A methionine sits near the start of a helix in the target, the GIY-YIG domain-containing protein from Alphaproteobacteria. With a leucine on one side and a glycine on the other, it offers a binder both greasy surface and accessible backbone.

Target sequence: MSRRFPFIAVYMMSSRPGGPLYTGVTADLNRRIYEHQSGLADGFTRKYNCKMLVWYEMHDLMGAAIQREKRIKKYPRRWKVNLIEAMNPEWRDLSETLWHN

The starting design, a 65-residue minibinder: MSEREKQVAKLKSVFQNRKFSDSAKDAFEWLMNSKDEASFFSEYYDILEYLLEDDDDDYDDYYDQ

Co-folded model of the target and the binder:
Amino acid sequence: MSRRFPFIAVYMMSSRPGGPLYTGVTADLNRRIYEHQSGLADGFTRKYNCKMLVWYEMHDLMGAAIQREKRIKKYPRRWKVNLIEAMNPEWRDLSETLWHN
Amino acid sequence: MSEREKQVAKLKSVFQNRKFSDSAKDAFEWLMNSKDEASFFSEYYDILEYLLEDDDDDYDDYYDQ
Repeated sequence: MSRRFPFIAVYMMSSRPGGPLYTGVTADLNRRIYEHQSGLADGFTRKYNCKMLVWYEMHDLMGAAIQREKRIKKYPRRWKVNLIEAMNPEWRDLSETLWHN
Repeated sequence: MSEREKQVAKLKSVFQNRKFSDSAKDAFEWLMNSKDEASFFSEYYDILEYLLEDDDDDYDDYYDQ
């Protein structure tokens, strides 16, 4: 089996530091990020070229991740930025470090 | 027919005719692949509610400095 690390996550994508934000949920974060970076994902990320993973949060249950995604989608932009900068103050592409640890 | 099997049949019937976002497709497949009946029903209502909420494409179109 390949060295993929499938995990449930809520995540945010952007095109640049301080850029437009896309919030999503997935059962396999690595596959989903590949889809965004390859232009195969939904229209918002393709339209705004949101290919950088700027934030994510792992979950053990899809239902919990869904509830979290719904809350984050309703956050004011400032709150979403606070989540990002708490773990990723320079808005680096976190997809390069998903296998860390 | 078990209660899980009844609900799965209903979900497949209802959602065969709907377009799903990528997030909703993942949620649906996760539920269908639940290990056992307890795991299925522990997530069932959250996932069902998510699937019934139609389109989530308009959540992320705001811009700020």

All structures here are computed, and each outcome is inferred from a model's assessment of the interface rather than measured. Every step makes two swaps in the binder, building on the running best.

## Step 1: Positions 43 and 64

Binder E43, in helix 3, lies against target L61 and M62 and hydrogen-bonds to the backbone of M62 and G63. In the binder's tail, D64 touches target R77. What does E43->I/D64->Q do?

Result: It ranks far worse than the start. The model cannot place the binder reliably, possibly because isoleucine's side chain cannot form those hydrogen bonds.

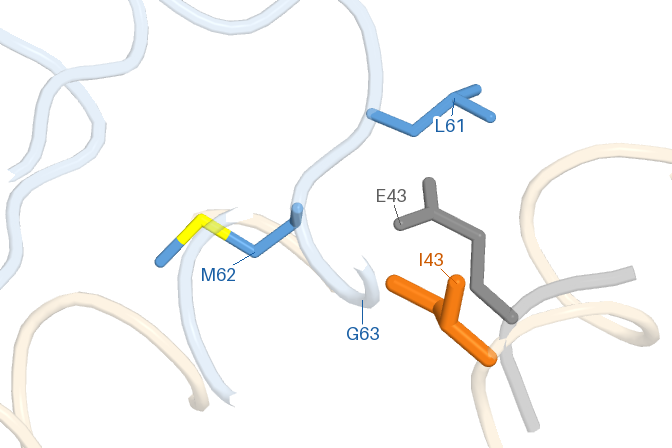
E43->I beside target L61, M62 and G63, with the old side chain gray, the new one orange and target residues blue. The close-ups each come from a single predicted structure, whose polar contacts are dashed; only those that persist from model to model count as bonds in the text.

## Step 2: Positions 30 and 43

Binder W30, in helix 2, rests on target I8, A27 and M62. What if it shrinks along with the backbone-binding E43, in W30->F/E43->N?

Result: The pair comes out behind in the prediction. F30 keeps the same partners, while N43 loses target L61 and the bond to M62. Either smaller side chain may fit less snugly.

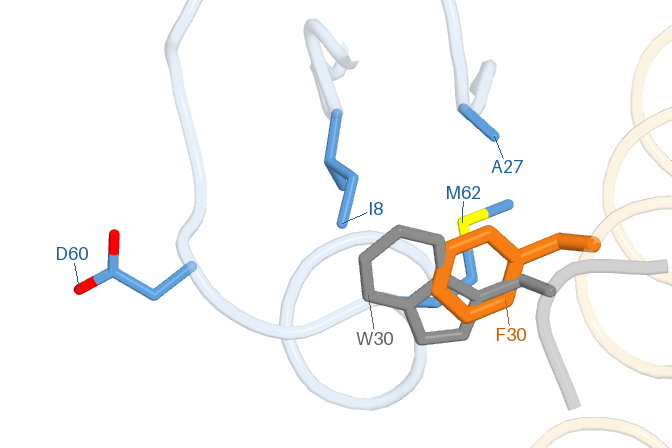
W30->F near target I8, A27 and M62.

## Step 3: Positions 50 and 64

Binder Y50, in helix 3, touches target V25 and I66 and hydrogen-bonds to E69, while binder D64 meets target R77. How does Y50->M/D64->W fare?

Result: This is expected to be a weaker binder. W64 reaches target P20 and Y48, but M50 keeps only I66. Losing tyrosine's ring and hydroxyl probably outweighs the new tail contacts.

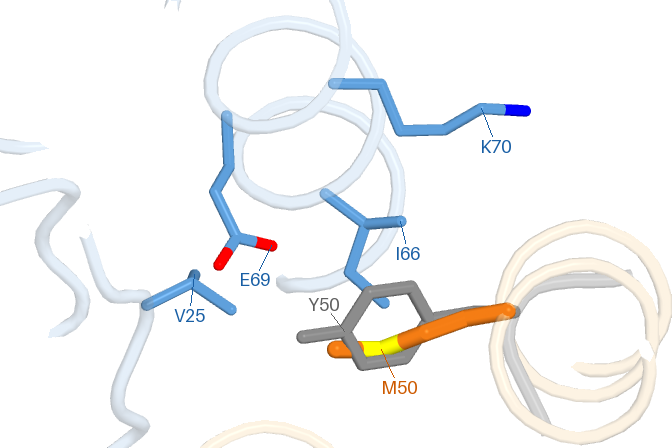
Y50->M among target V25, I66 and E69.

## Step 4: Glutamine and glycine

Binder E43 holds the target backbone at M62 and G63, and D64 leans on target R77. What comes of neutralizing both with E43->Q/D64->G?

Result: The design ranks better and becomes the running best. Q43 still touches target L61 and bonds to G63, G64 has no lasting partner, and binder W30 gains target L61. Glutamine plausibly preserves enough of glutamate's role, though neither swap can be credited alone.

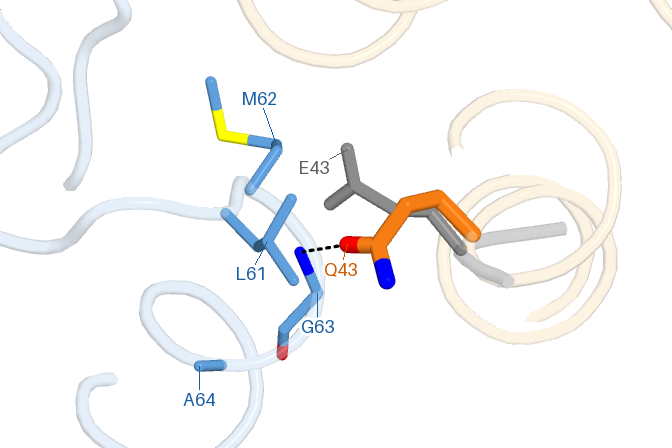
E43->Q beside target L61, M62 and G63.

## Step 5: Positions 43 and 46

Binder Q43 and D46, a helical turn apart, both contact target G63. What about Q43->E/D46->T?

Result: The pair is predicted to be helpful, and both swaps carry forward. The two positions keep their partners, and binder E49 loses its salt bridge to target K70, so the contacts do not explain the gain. Perhaps uncharged threonine is easier to bury against glycine.

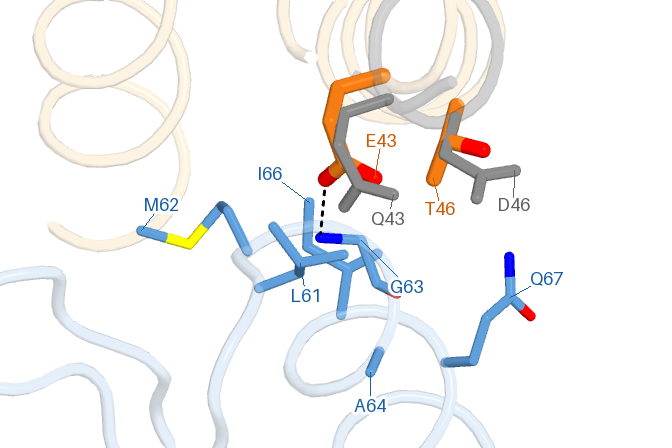
Q43->E/D46->T along target L61, M62, G63 and I66.

## Step 6: Positions 27 and 59

The binder's A27, in helix 2, sits against target M62, while its tail residue Y59 grazes target L21 and F44. What follows from A27->W/Y59->E?

Result: By the model, this design is far less likely to bind, and no dependable arrangement emerges. Tryptophan may be too large for the space alanine fills.

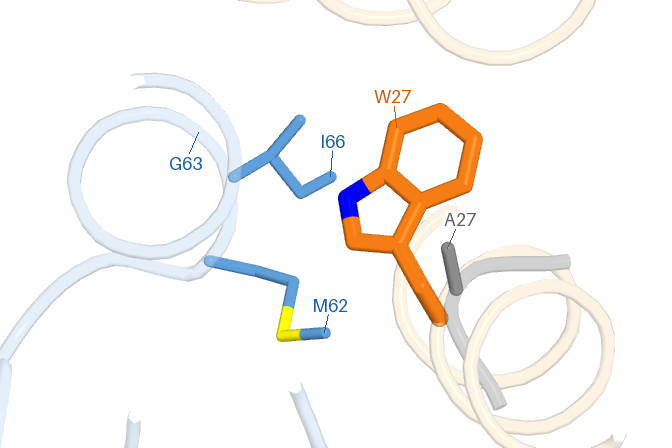
A27->W near target M62, G63 and I66.

## Step 7: Positions 23 and 30

In helix 2, binder S23 hydrogen-bonds to target E69 and the V25 backbone, and W30 covers target I8, A27, L61 and M62. How does S23->N/W30->Y compare?

Result: It ranks far worse. N23 bonds to target R32 and E69 but gives up the V25 backbone, and Y30 misses L61. Either loss could loosen the helix's hold.

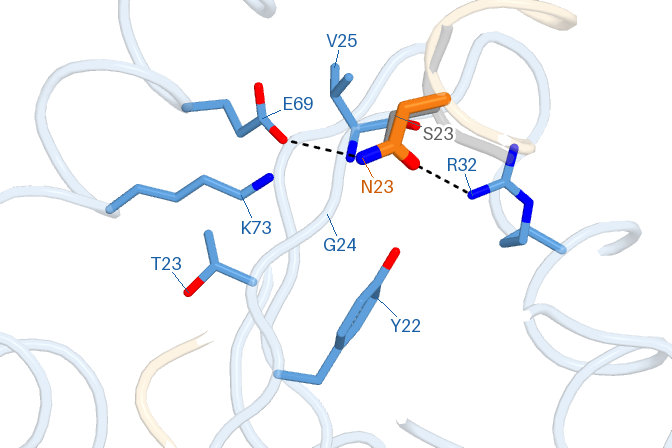
S23->N among target V25, R32 and E69.

## Step 8: Positions 53 and 59

Binder E53, in helix 3, forms a salt bridge with target K70, and Y59 brushes target L21 and F44. What do the hydrophobic swaps E53->M/Y59->I bring?

Result: The prediction puts them behind. M53 finds no stable partner, and I59 only skims target P20 and L21. The missing salt bridge is a likely cause.

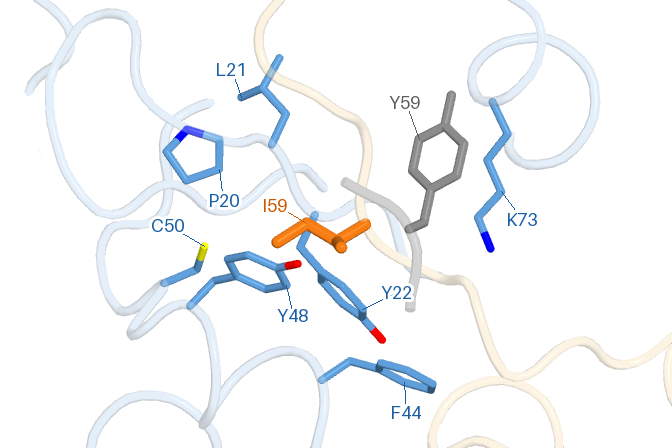
Y59->I near target P20, L21 and F44.

## Step 9: Positions 59 and 65

In the binder's tail, Y59 lightly contacts target L21 and F44, and Q65 just reaches target R77. What happens when Y59->K/Q65->E adds charges?

Result: A weaker binder is expected. K59 holds no contact, E65 stays marginal, and binder D61 gains a backbone hydrogen bond with target L21. These changes offer no clear explanation.

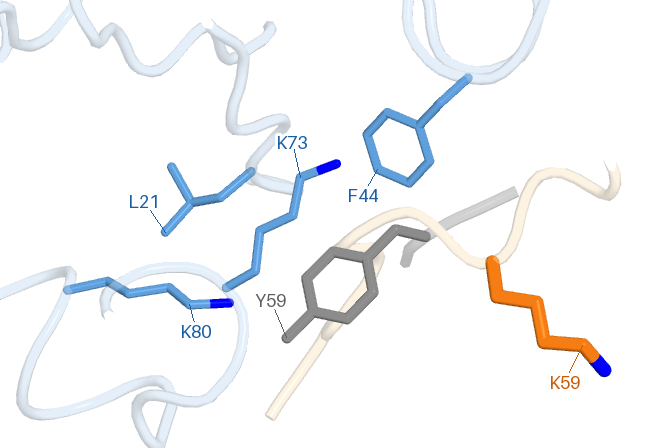
Y59->K near target L21, F44, K73 and K80.

## Step 10: Two valines

Binder A27 touches target M62, and binder D60, in the tail, touches target F44. Where does A27->V/D60->V land?

Result: It ranks worse. V27 adds target I66 and V60 adds target Y48, but binder W30 and Y50 lose target L61 and V25, respectively. Extra bulk at 27 may nudge the helices out of place.

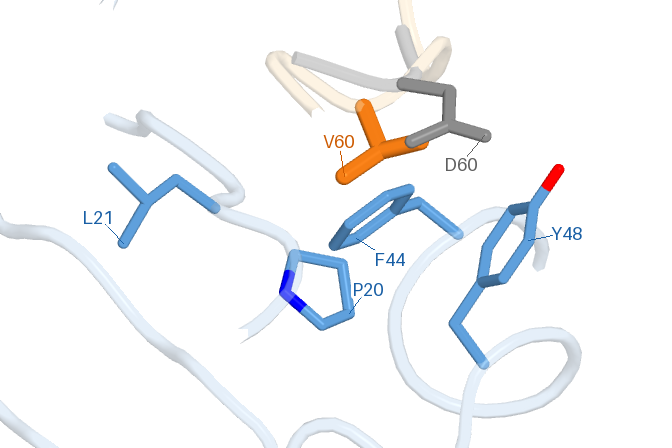
D60->V beside target F44 and Y48.

## Step 11: Positions 43 and 50

Binder E43 hydrogen-bonds to the target's G63 backbone, and Y50 to target E69. What is the effect of E43->K/Y50->L?

Result: The pair is predicted to be very harmful. The binder shifts, K43 has no settled contact, and L50 keeps target V25 and I66 without bonding to E69. Both lost bonds probably matter, and lysine is generally a poor match for the backbone NH groups at a helix's start.

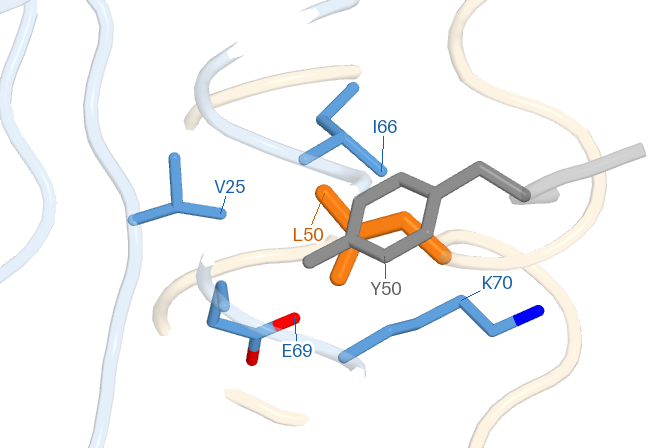
Y50->L among target V25, I66 and E69.

## Step 12: Positions 26 and 58

Binder D26, in helix 2, forms salt bridges with target R31 and R32 and hydrogen-bonds to target T26 and the A27 backbone. Binder D58 grazes target F44. How does D26->S/D58->Y do?

Result: Binding is less likely, by the model. S26 retains only the backbone bond, and Y58 finds no regular partner. Leaving the arginines without aspartate's charge is the probable cost.

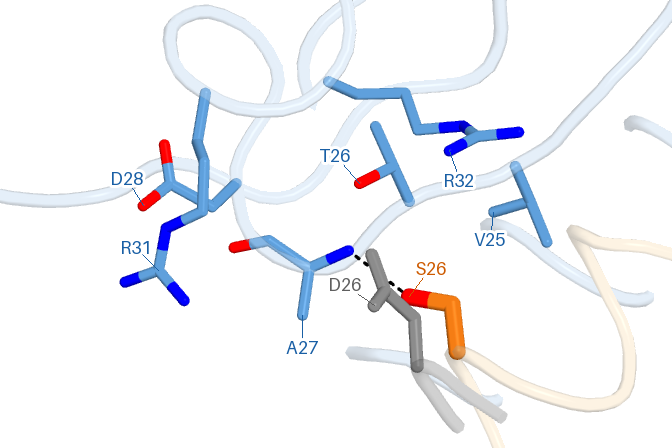
D26->S near target T26, A27, R31 and R32.

## Step 13: Positions 26 and 62

Binder D26 pairs with those two target arginines, while Y62, in the tail, rests on target P20. What does D26->N/Y62->E change?

Result: It comes out far behind in the prediction. N26 bonds to the target's V25 backbone and makes no salt bridges, while E62 moves to target R77. Asparagine is about aspartate's size, which suggests charge matters, though the lost tyrosine may contribute.

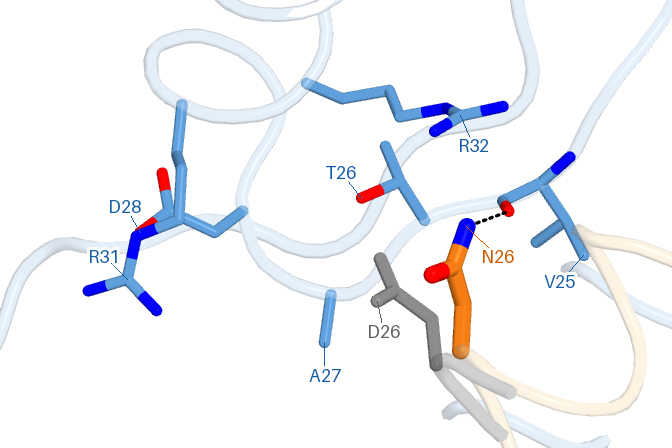
D26->N near target V25, T26, R31 and R32.

## Step 14: Positions 26 and 30

Binder D26 ties into target T26, A27, R31 and R32, while W30 spans the hydrophobic patch next door. What about D26->S/W30->Y?

Result: This is expected to be a much weaker binder. S26 keeps both hydrogen bonds but neither salt bridge, and Y30 loses target L61. A new bridge from binder E29 to target R31 apparently cannot compensate.

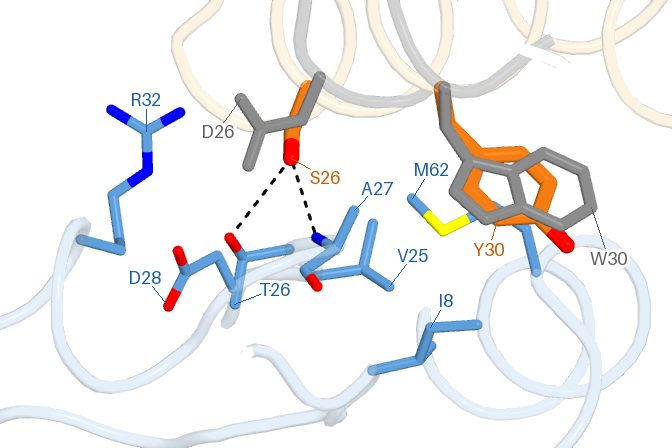
D26->S/W30->Y against target I8, T26, A27, R32 and M62.

## Step 15: Positions 49 and 58

Binder E49, in helix 3, has only a glancing contact with target K70, as D58 does with target F44. How does E49->N/D58->E turn out?

Result: The pair is predicted to be harmless, ranking about level, and is not carried forward. N49 has no consistent partner, and E58 meets target K73. Both positions seem peripheral.

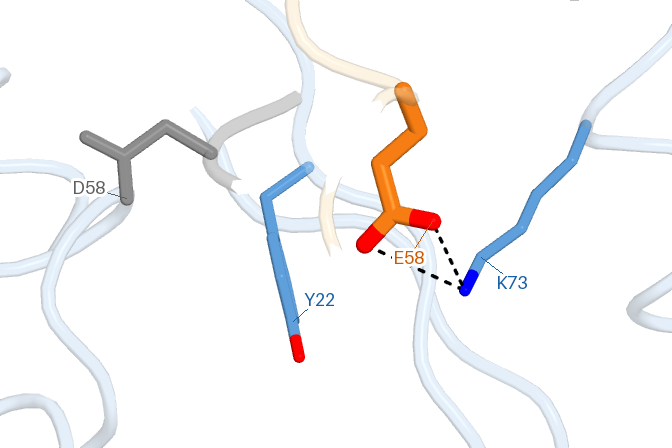
D58->E near target Y22 and K73, with the old binder laid onto the new pose.

## Step 16: Positions 46 and 61

Binder T46 sits on target G63, and D61, in the tail, skims target L21, F44 and K80. What does T46->I/D61->W deliver?

Result: It comes out ahead in the prediction and becomes the running best. I46 touches target I66 as well as G63, and W61 settles against target P20, F44 and Y48. Both plausibly bury more hydrophobic surface, though their contributions cannot be separated.

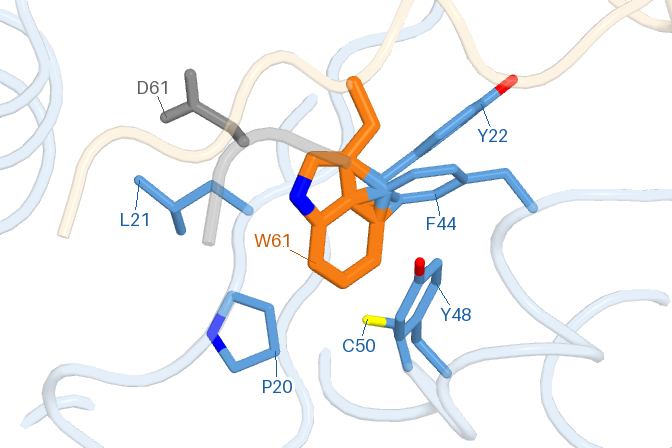
D61->W near target P20, F44 and Y48, with the old binder laid onto the new pose.

## Step 17: Positions 39 and 50

In helix 3, binder S39 just reaches target L61, while Y50 lies on target I66 and bonds to E69. How does S39->R/Y50->Q fare?

Result: It ranks far worse. R39 rests on target L61, but Q50 keeps only I66, and binder A27 and I47 both lose target M62. Tyrosine may help seat the helices in a way flexible glutamine cannot.

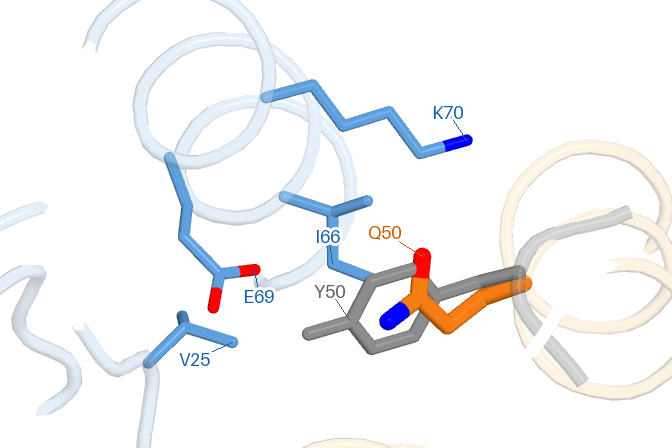
Y50->Q among target V25, I66 and E69.

## What this target wants

The best design comes from step 16. It ranks far better than the start, differing from it by D46->I/D61->W/D64->G.

Final sequence: MSEREKQVAKLKSVFQNRKFSDSAKDAFEWLMNSKDEASFFSEYYIILEYLLEDDDDDYDWYYGQ

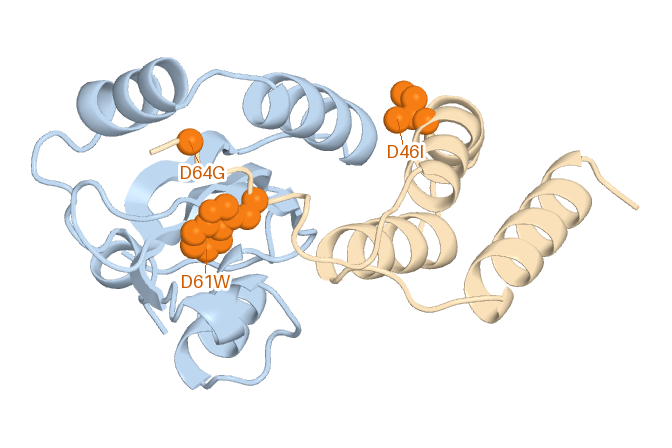
The final complex, with the target pale blue, the binder pale orange and side chains that differ from the start as orange spheres.

Because the swaps come in pairs, preferences at single positions remain inferences. In binder helix 2, the predictions favor serine at 23 for the target's V25 backbone and aspartate at 26 for target R31 and R32. Around target M62, they favor a small alanine at 27 and a broad tryptophan at 30, joined by the untested I47 from helix 3.

Elsewhere in helix 3, they favor glutamate or glutamine at 43 to accept a hydrogen bond from the target's G63 backbone, isoleucine at 46 against target G63 and I66, tyrosine at 50 for target I66 and E69, and glutamate at 53 opposite target K70. The favored tail has glycine at 64 and tryptophan at 61, facing target P20, F44 and Y48.

The predictions argue against adding bulk at binder position 27, shrinking the ring at 30, removing the charge at 26 or 53, putting isoleucine or lysine at 43, and replacing the tyrosine at 50.